Student: How does a helical minibinder grip a surface that mixes acidic side chains with aromatic rings and small polar groups? That is the problem posed by this bacterial DUF1987 domain-containing protein.

The target is: MEPIKLKATDRSPEVDFDFATNIYVLRGMCFMEDVSGFFEPLMAPLKQHFEALEGAEVRFDFALSYFNSSAARIVLSLFDLLDAAAERGNSVTIQWHHEDDEDMAEQGEEFGEDLVHATFEIVDSGGA

The starting binder is: SRREKRARKLIRFVLRQLDEDVEELKEAGALDEDIREIFENAKERLRSKPPDATVEAILEAVKPPERVKKRHIRRRRLRGKRGRRRR

Folding the sequences together gives this model.
Amino acid sequence: MEPIKLKATDRSPEVDFDFATNIYVLRGMCFMEDVSGFFEPLMAPLKQHFEALEGAEVRFDFALSYFNSSAARIVLSLFDLLDAAAERGNSVTIQWHHEDDEDMAEQGEEFGEDLVHATFEIVDSGGA
Amino acid sequence: SRREKRARKLIRFVLRQLDEDVEELKEAGALDEDIREIFENAKERLRSKPPDATVEAILEAVKPPERVKKRHIRRRRLRGKRGRRRR
Repeated sequence: MEPIKLKATDRSPEVDFDFATNIYVLRGMCFMEDVSGFFEPLMAPLKQHFEALEGAEVRFDFALSYFNSSAARIVLSLFDLLDAAAERGNSVTIQWHHEDDEDMAEQGEEFGEDLVHATFEIVDSGGA
Repeated sequence: SRREKRARKLIRFVLRQLDEDVEELKEAGALDEDIREIFENAKERLRSKPPDATVEAILEAVKPPERVKKRHIRRRRLRGKRGRRRR
């Protein structure tokens, strides 16, 4: 499956999905007016890939500076998808990056509290 | 269930988002009693833990203008880096 690379805008995140290496990145802002429309073409390849994936090492980095409620729903769906992939026998690590942002870190802890199979890590990359 | 856990997390997130939106309007000098009441009603409806479709309608009704939100995000990013380091 070809990698998916989208550049960030003021309202939409950088997307870097590499299905060959299983390294995935969402970085920046996520408050587009139509968040569902932005993510719909991205979710189908992710679901298809992870449903078939076994015995792989997966890393998914969330480095979101801000996201709205529509994006929160998508992020939570991605957490479920990744936890299910881990349950199927993949080594899945979810990293929640923030830049010295206590509120964002707390948000990550809350989103990740029900993960059972995936490894979840809060990462402060802001220079503390 | 997983669906219920996800809905609770989303509602919690939305309630915090509404509080942040009120603070943004306050800092911009755009908060009056009519606007405050609209946000309080939205928060009250969300506390009843409504179905997902109702949550989306509530969010749409209180969505701030993009220009105000974009300016708030810029100020918040600058403030966060300084204020959270505790001078």

Tutor: It must match charges and cover nonpolar surface without stranding polar groups away from water. All structures and binding effects here are computed, not measured. We compare each candidate with the template, the best design so far.

Student: Binder R12 salt-bridges to target E110 and E113, while R74 has no steady partner. Is binding worse or better with R12N+R74E?

Tutor: Better, by prediction, so this becomes the template. N12 hydrogen-bonds to target E110, E74 remains unpartnered, and binder K63 gains a salt bridge to target E33. R12's bridges seem dispensable, though neither substitution can claim the credit alone.

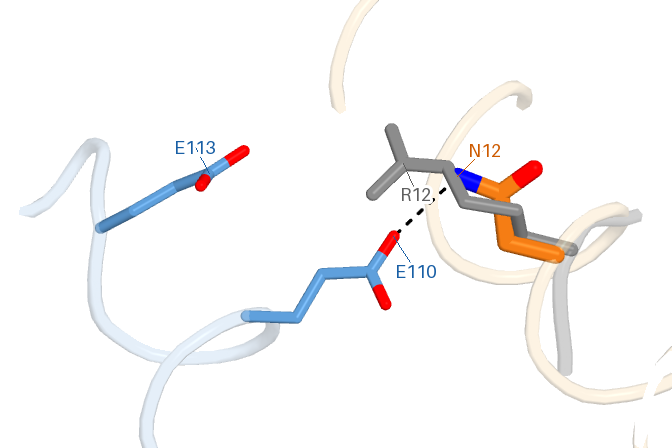
R12N beside target E110 and E113, with the old side chain gray, the new one orange and target residues blue. Only one of the repeated predictions is pictured each time, with dashes for its possible hydrogen bonds; the text follows the consensus of the predictions, so the two can differ.

Student: Binder K5 salt-bridges to target D114, Q17 grazes target Y66 and F67, and K69 grazes target F31. Characterise the effect of K5R+Q17S+K69V.

Tutor: Favourable: predicted binding improves, and all three carry forward. R5 keeps the bridge, S17 loses contact, and V69 brushes target Y66. The binder shifts, bringing its V55 against target R73, and its L59 and E66 to target S69. That reseating may explain the gain.

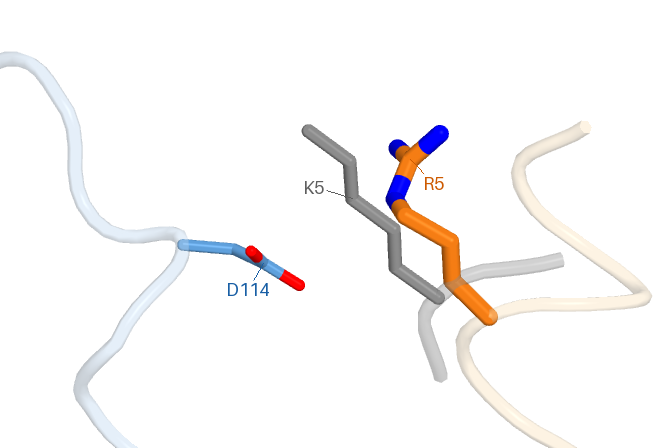
K5R beside target D114.

Student: Binder V55 rests on target R73, L59 on target S69, and R77 salt-bridges to target D10. Before I order V55N+L59Q+R77Y, does it hurt binding?

Tutor: Yes, predicted binding suffers badly. N55 still meets target R73 and Q59 hydrogen-bonds to target S70, but Y77 has no steady contact. Losing leucine's nonpolar packing, or leaving D10 untouched, could be responsible.

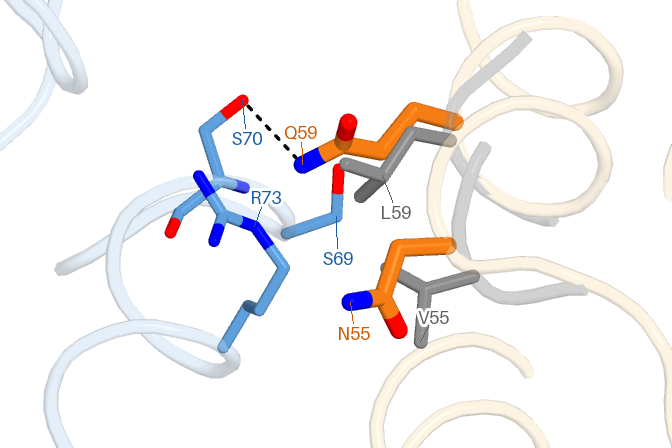
L59Q and V55N near target S69, S70 and R73.

Student: Binder R16 bonds to target Q107 and E110, and E66 hydrogen-bonds to target S69, backbone included. After R16K+E66Q, does it bind more or less avidly?

Tutor: Far less avidly, the predictions suggest, with no reliable binding arrangement. Lysine has fewer hydrogen-bond donors than arginine, and glutamine replaces a charged acceptor with a neutral amide. Either might matter.

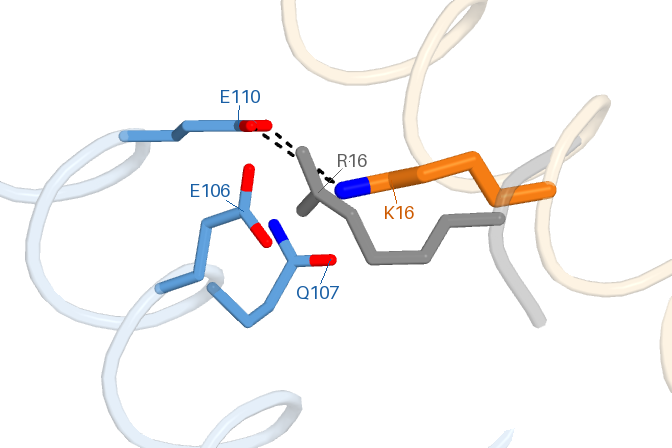
R16K near target E106, Q107 and E110.

Student: Binder F13 nestles among target F67, N68, S69, A72, Q107 and F111. Binder E20 lies near the like-charged target D103, and D21 skims target Y66. Would you expect F13Y+E20I+D21Y to loosen the hold?

Tutor: Yes, the predicted hold loosens greatly, and the binder's placement becomes uncertain. Tyrosine's hydroxyl may fit poorly in that pocket, though the other substitutions cloud the matter.

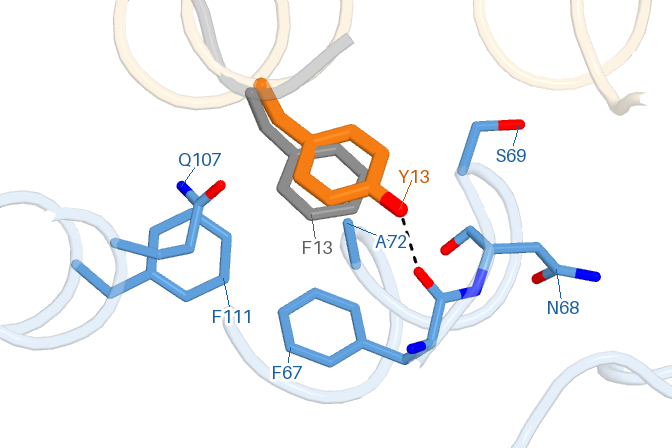
F13Y among target F67, N68, S69, A72, Q107 and F111.

Student: Binder E66 bonds to target S69, and I73 lies against target F31. Is binding worse or better with E66D+I73L?

Tutor: Much worse in the model, which finds no convincing complex. Aspartate keeps the charge but may be too short to reach the serine, while leucine's different branching could disturb the packing.

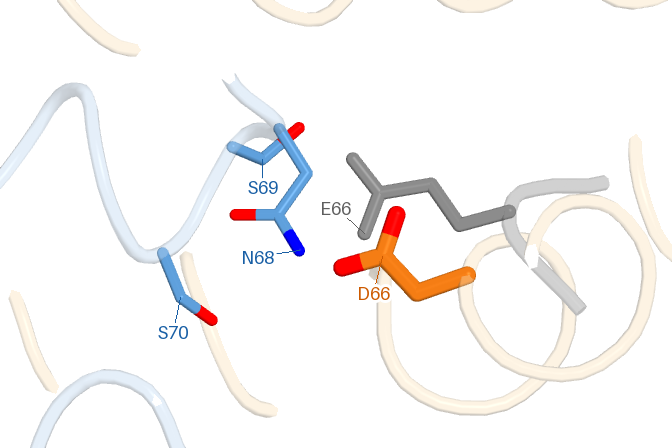
E66D near target N68, S69 and S70.

Student: What is the effect of F13L+R77K+K81N? Binder F13 occupies its pocket, R77 pairs with target D10, and K81, in a loop, has no regular partner.

Tutor: Strongly unfavourable: computed binding suffers, and no dependable arrangement emerges. Leucine is hydrophobic but lacks the broad, flat ring, so it may fill the pocket poorly.

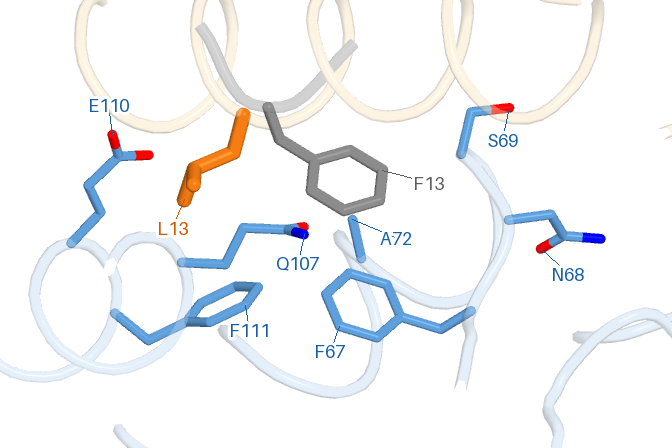
F13L with target F67, N68, S69, A72, Q107, E110 and F111.

Student: Alongside those F13 and R77 contacts, binder K70 touches target F31 and E33, near the like-charged R11. Would ordering F13Q+K70L+R77T cost me binding?

Tutor: Yes, heavily, by prediction. Q13 hydrogen-bonds to target E110 and the Q107 backbone, but packs only against F111. L70 meets target R11 and F31, and T77 hardly reaches D10. Binder R16, L59 and E66 also lose contacts. The new polar bonds probably cannot replace the ring's packing.

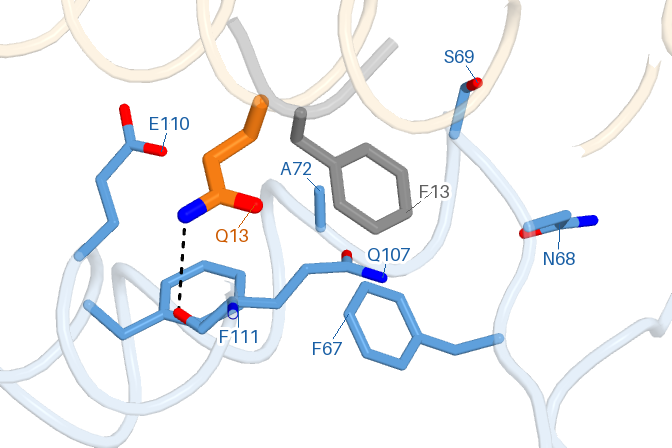
F13Q with target F67, N68, S69, A72, Q107, E110 and F111.

Student: F13I+K81L changes the same pocket residue and the unpartnered loop lysine. More or less avid?

Tutor: Much less, it seems, with no trustworthy placement predicted. Since binder K81 makes no steady contact, suspicion falls on isoleucine, whose branched shape is unlike a ring.

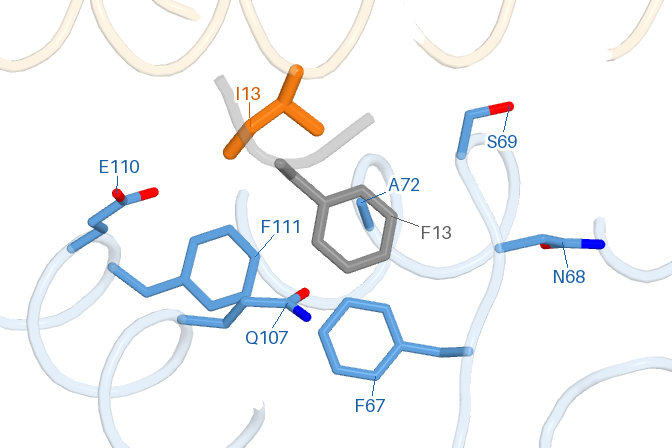
F13I with target F67, N68, S69, A72, Q107, E110 and F111.

Student: Binder E66 bonds to target S69, and in this template E74 salt-bridges to target R11. Would E66R+E74H loosen the hold?

Tutor: Yes, sharply, in the prediction, and the docking is unresolved. Arginine cannot accept hydrogen bonds as glutamate does, and histidine gives up the charge facing R11. Both losses could contribute.

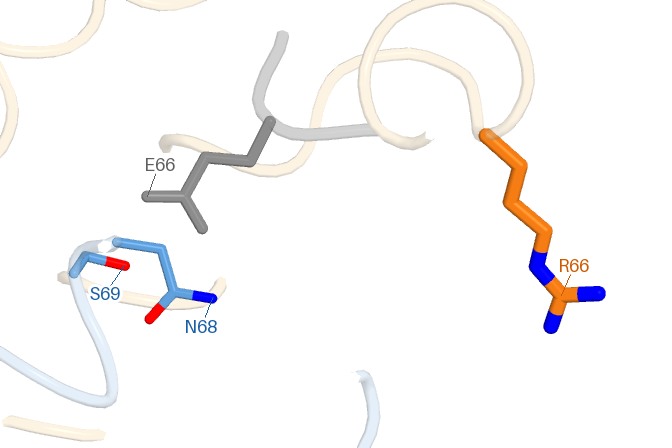
E66R near target N68 and S69, with the variant overlaid on the template's pose.

Student: Is binding worse or better with E66L+R77Q, which replaces the binder's partners for target S69 and D10?

Tutor: Far worse, as computed, without a credible bound position. Leucine's side chain cannot hydrogen-bond to the serine at all, a plausible cause, although R77Q comes with it.

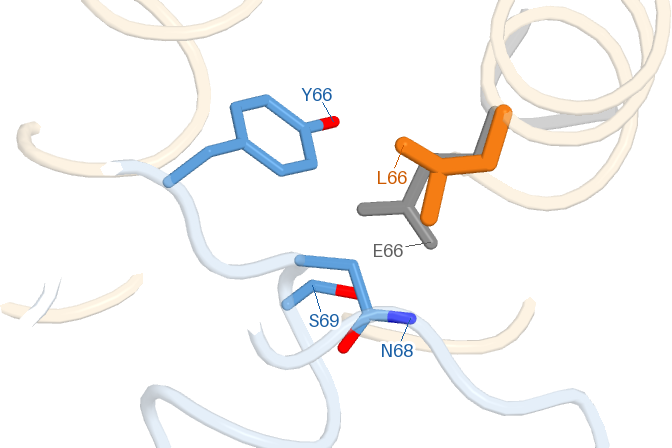
E66L near target Y66, N68 and S69, with the variant superimposed on the template's pose.

Student: Binder V55 packs against target R73, R77 bridges to target D10 and bonds to its backbone, and R84 has no steady partner. How would you characterise V55Q+R77I+R84K?

Tutor: Favourable: modelled binding improves, making this the template. Q55 still rests on target R73, I77 packs against D10 without the polar bonds, and K84 stays free. The contacts don't explain the gain, but they suggest that losing the D10 salt bridge alone does not account for the earlier setbacks.

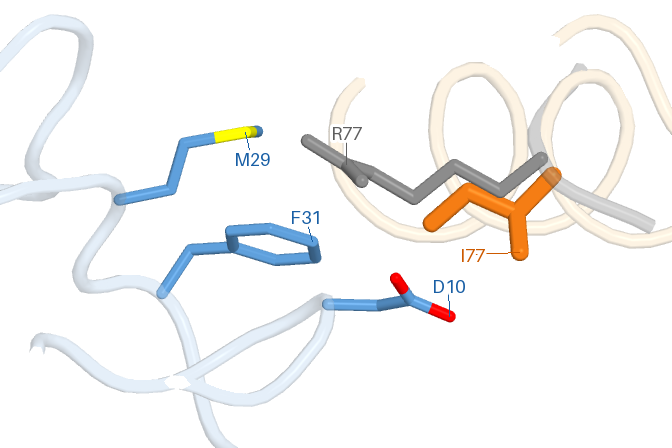
R77I near target D10, M29 and F31.

Student: Binder D34 and I35, in the second helix, make no lasting target contact. Before D34E+I35T goes on the order sheet, does it hurt?

Tutor: No, it is predicted to be essentially neutral, and the template stays. The new residues also lack contacts, which probably explains the indifference.

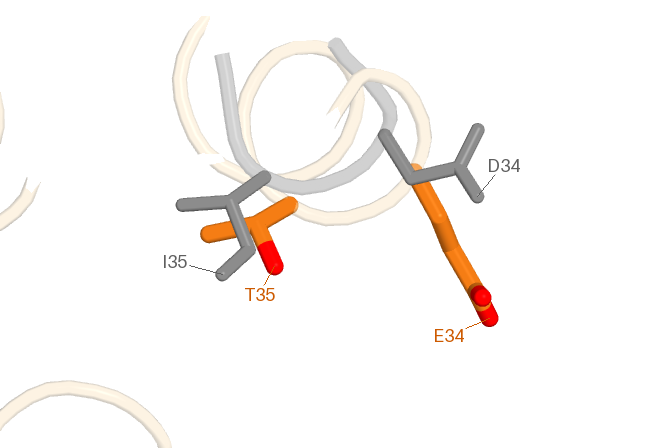
D34E and I35T, with no target residue close enough to draw.

Student: Binder I73 now covers target M29, F31 and Y66, while L78 has no steady partner. After I73Y+L78K, is binding more or less avid?

Tutor: Considerably less, the model suggests. Y73 retains only target F31, K78 gains nothing, and binder E66 stops packing against target N68. The bulkier tyrosine may fit this hydrophobic patch less well.

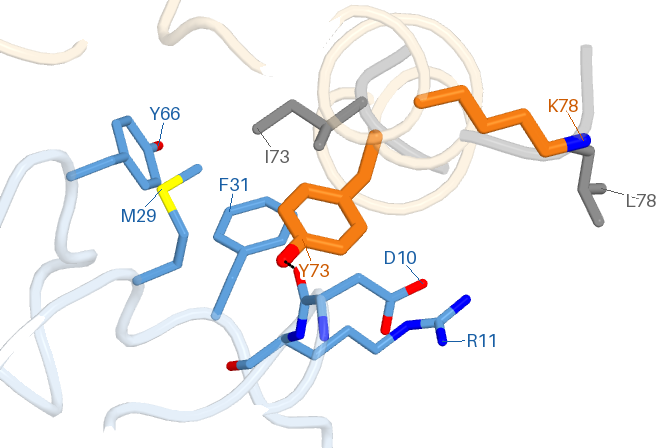
I73Y and L78K near target D10, R11, M29, F31 and Y66.

Student: Binder R6 packs against target L76, hydrogen-bonds to S77 and bridges to D80. Binder D21 skims target Y66, and K70 touches F31 near R11. Would R6D+D21V+K70D loosen the hold?

Tutor: Yes, the expected hold is much looser. D6 keeps target L76 but puts a negative charge beside D80, and V21 loses contact. D70 keeps target F31 and hydrogen-bonds to Y66, while binder I73 loses M29. Turning attraction to D80 into repulsion is a likely contributor.

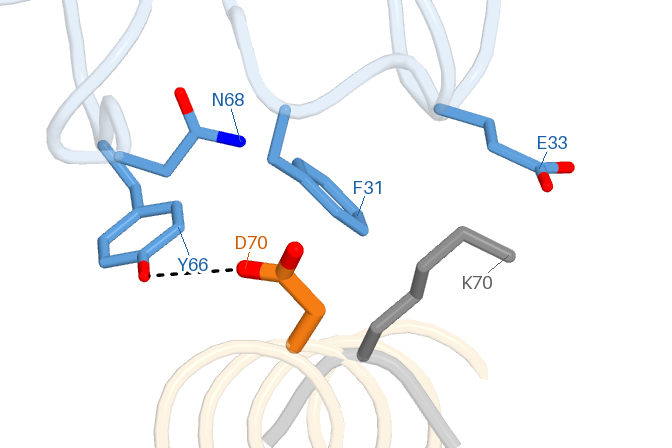
K70D near target F31, E33, Y66 and N68.

Student: Binder R6 has those same partners, E66 engages target N68 and S69, and R85 rests on target Y66. Is binding worse or better with R6M+E66R+R85V?

Tutor: Far worse, by prediction, with no well-defined complex. Methionine cannot bridge to target D80, and arginine again removes the acceptor facing S69, though the effects cannot be separated.

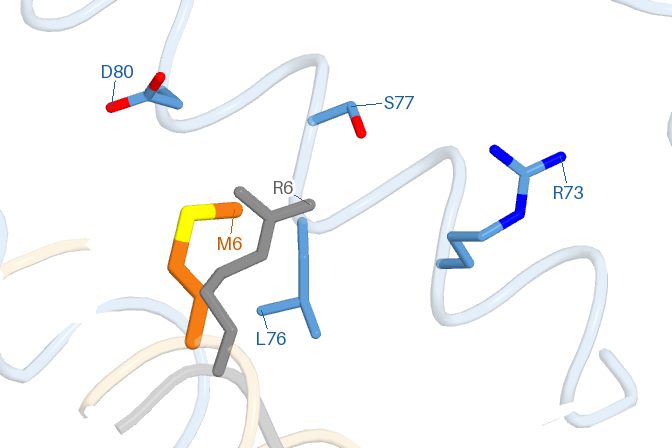
R6M near target R73, L76, S77 and D80.

Student: Which design comes out best?

Tutor: The template carrying K5R+R12N+Q17S+V55Q+K69V+R74E+R77I+R84K. It is predicted to bind far better than the start, with a confidently modelled interface.

Its sequence is: SRRERRARKLINFVLRSLDEDVEELKEAGALDEDIREIFENAKERLRSKPPDATQEAILEAVKPPERVVKRHIERRILRGKRGKRRR

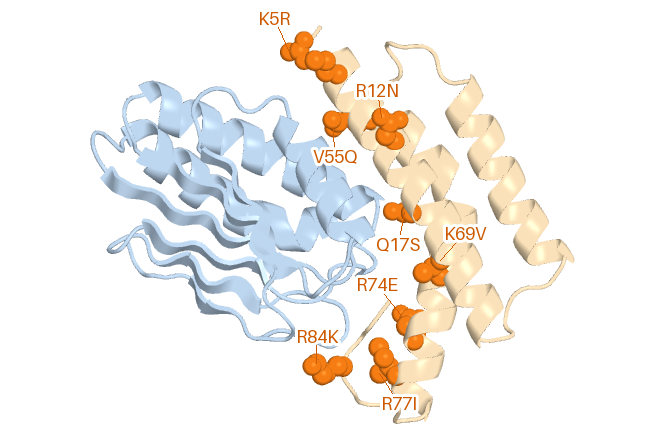
The final complex, with the target pale blue, the binder pale orange and side chains that differ from the start as orange spheres.

Student: So what does this target want?

Tutor: On the binder's first helix, the predictions favour phenylalanine at 13, in the pocket by target F67, A72 and F111. Around it sit positive side chains: R5 and K9 for target D114, R6 for D80, and R16 for E110. A neutral asparagine serves at 12.

On the third helix, they favour glutamate at 66, bonding to target S69, leucine at 59 packing nearby, and isoleucine at 73 over target M29, F31 and Y66. Binder E56 and E74 complement target R73 and R11, while position 77 needs no charge to sit against target D10.

They argue against placing an acid opposite target D80, enlarging binder I73, or replacing binder F13 or E66, even conservatively. Every candidate altering F13 or E66 fares far worse in the predictions, but substitutions always come in groups, so each position's role remains an inference.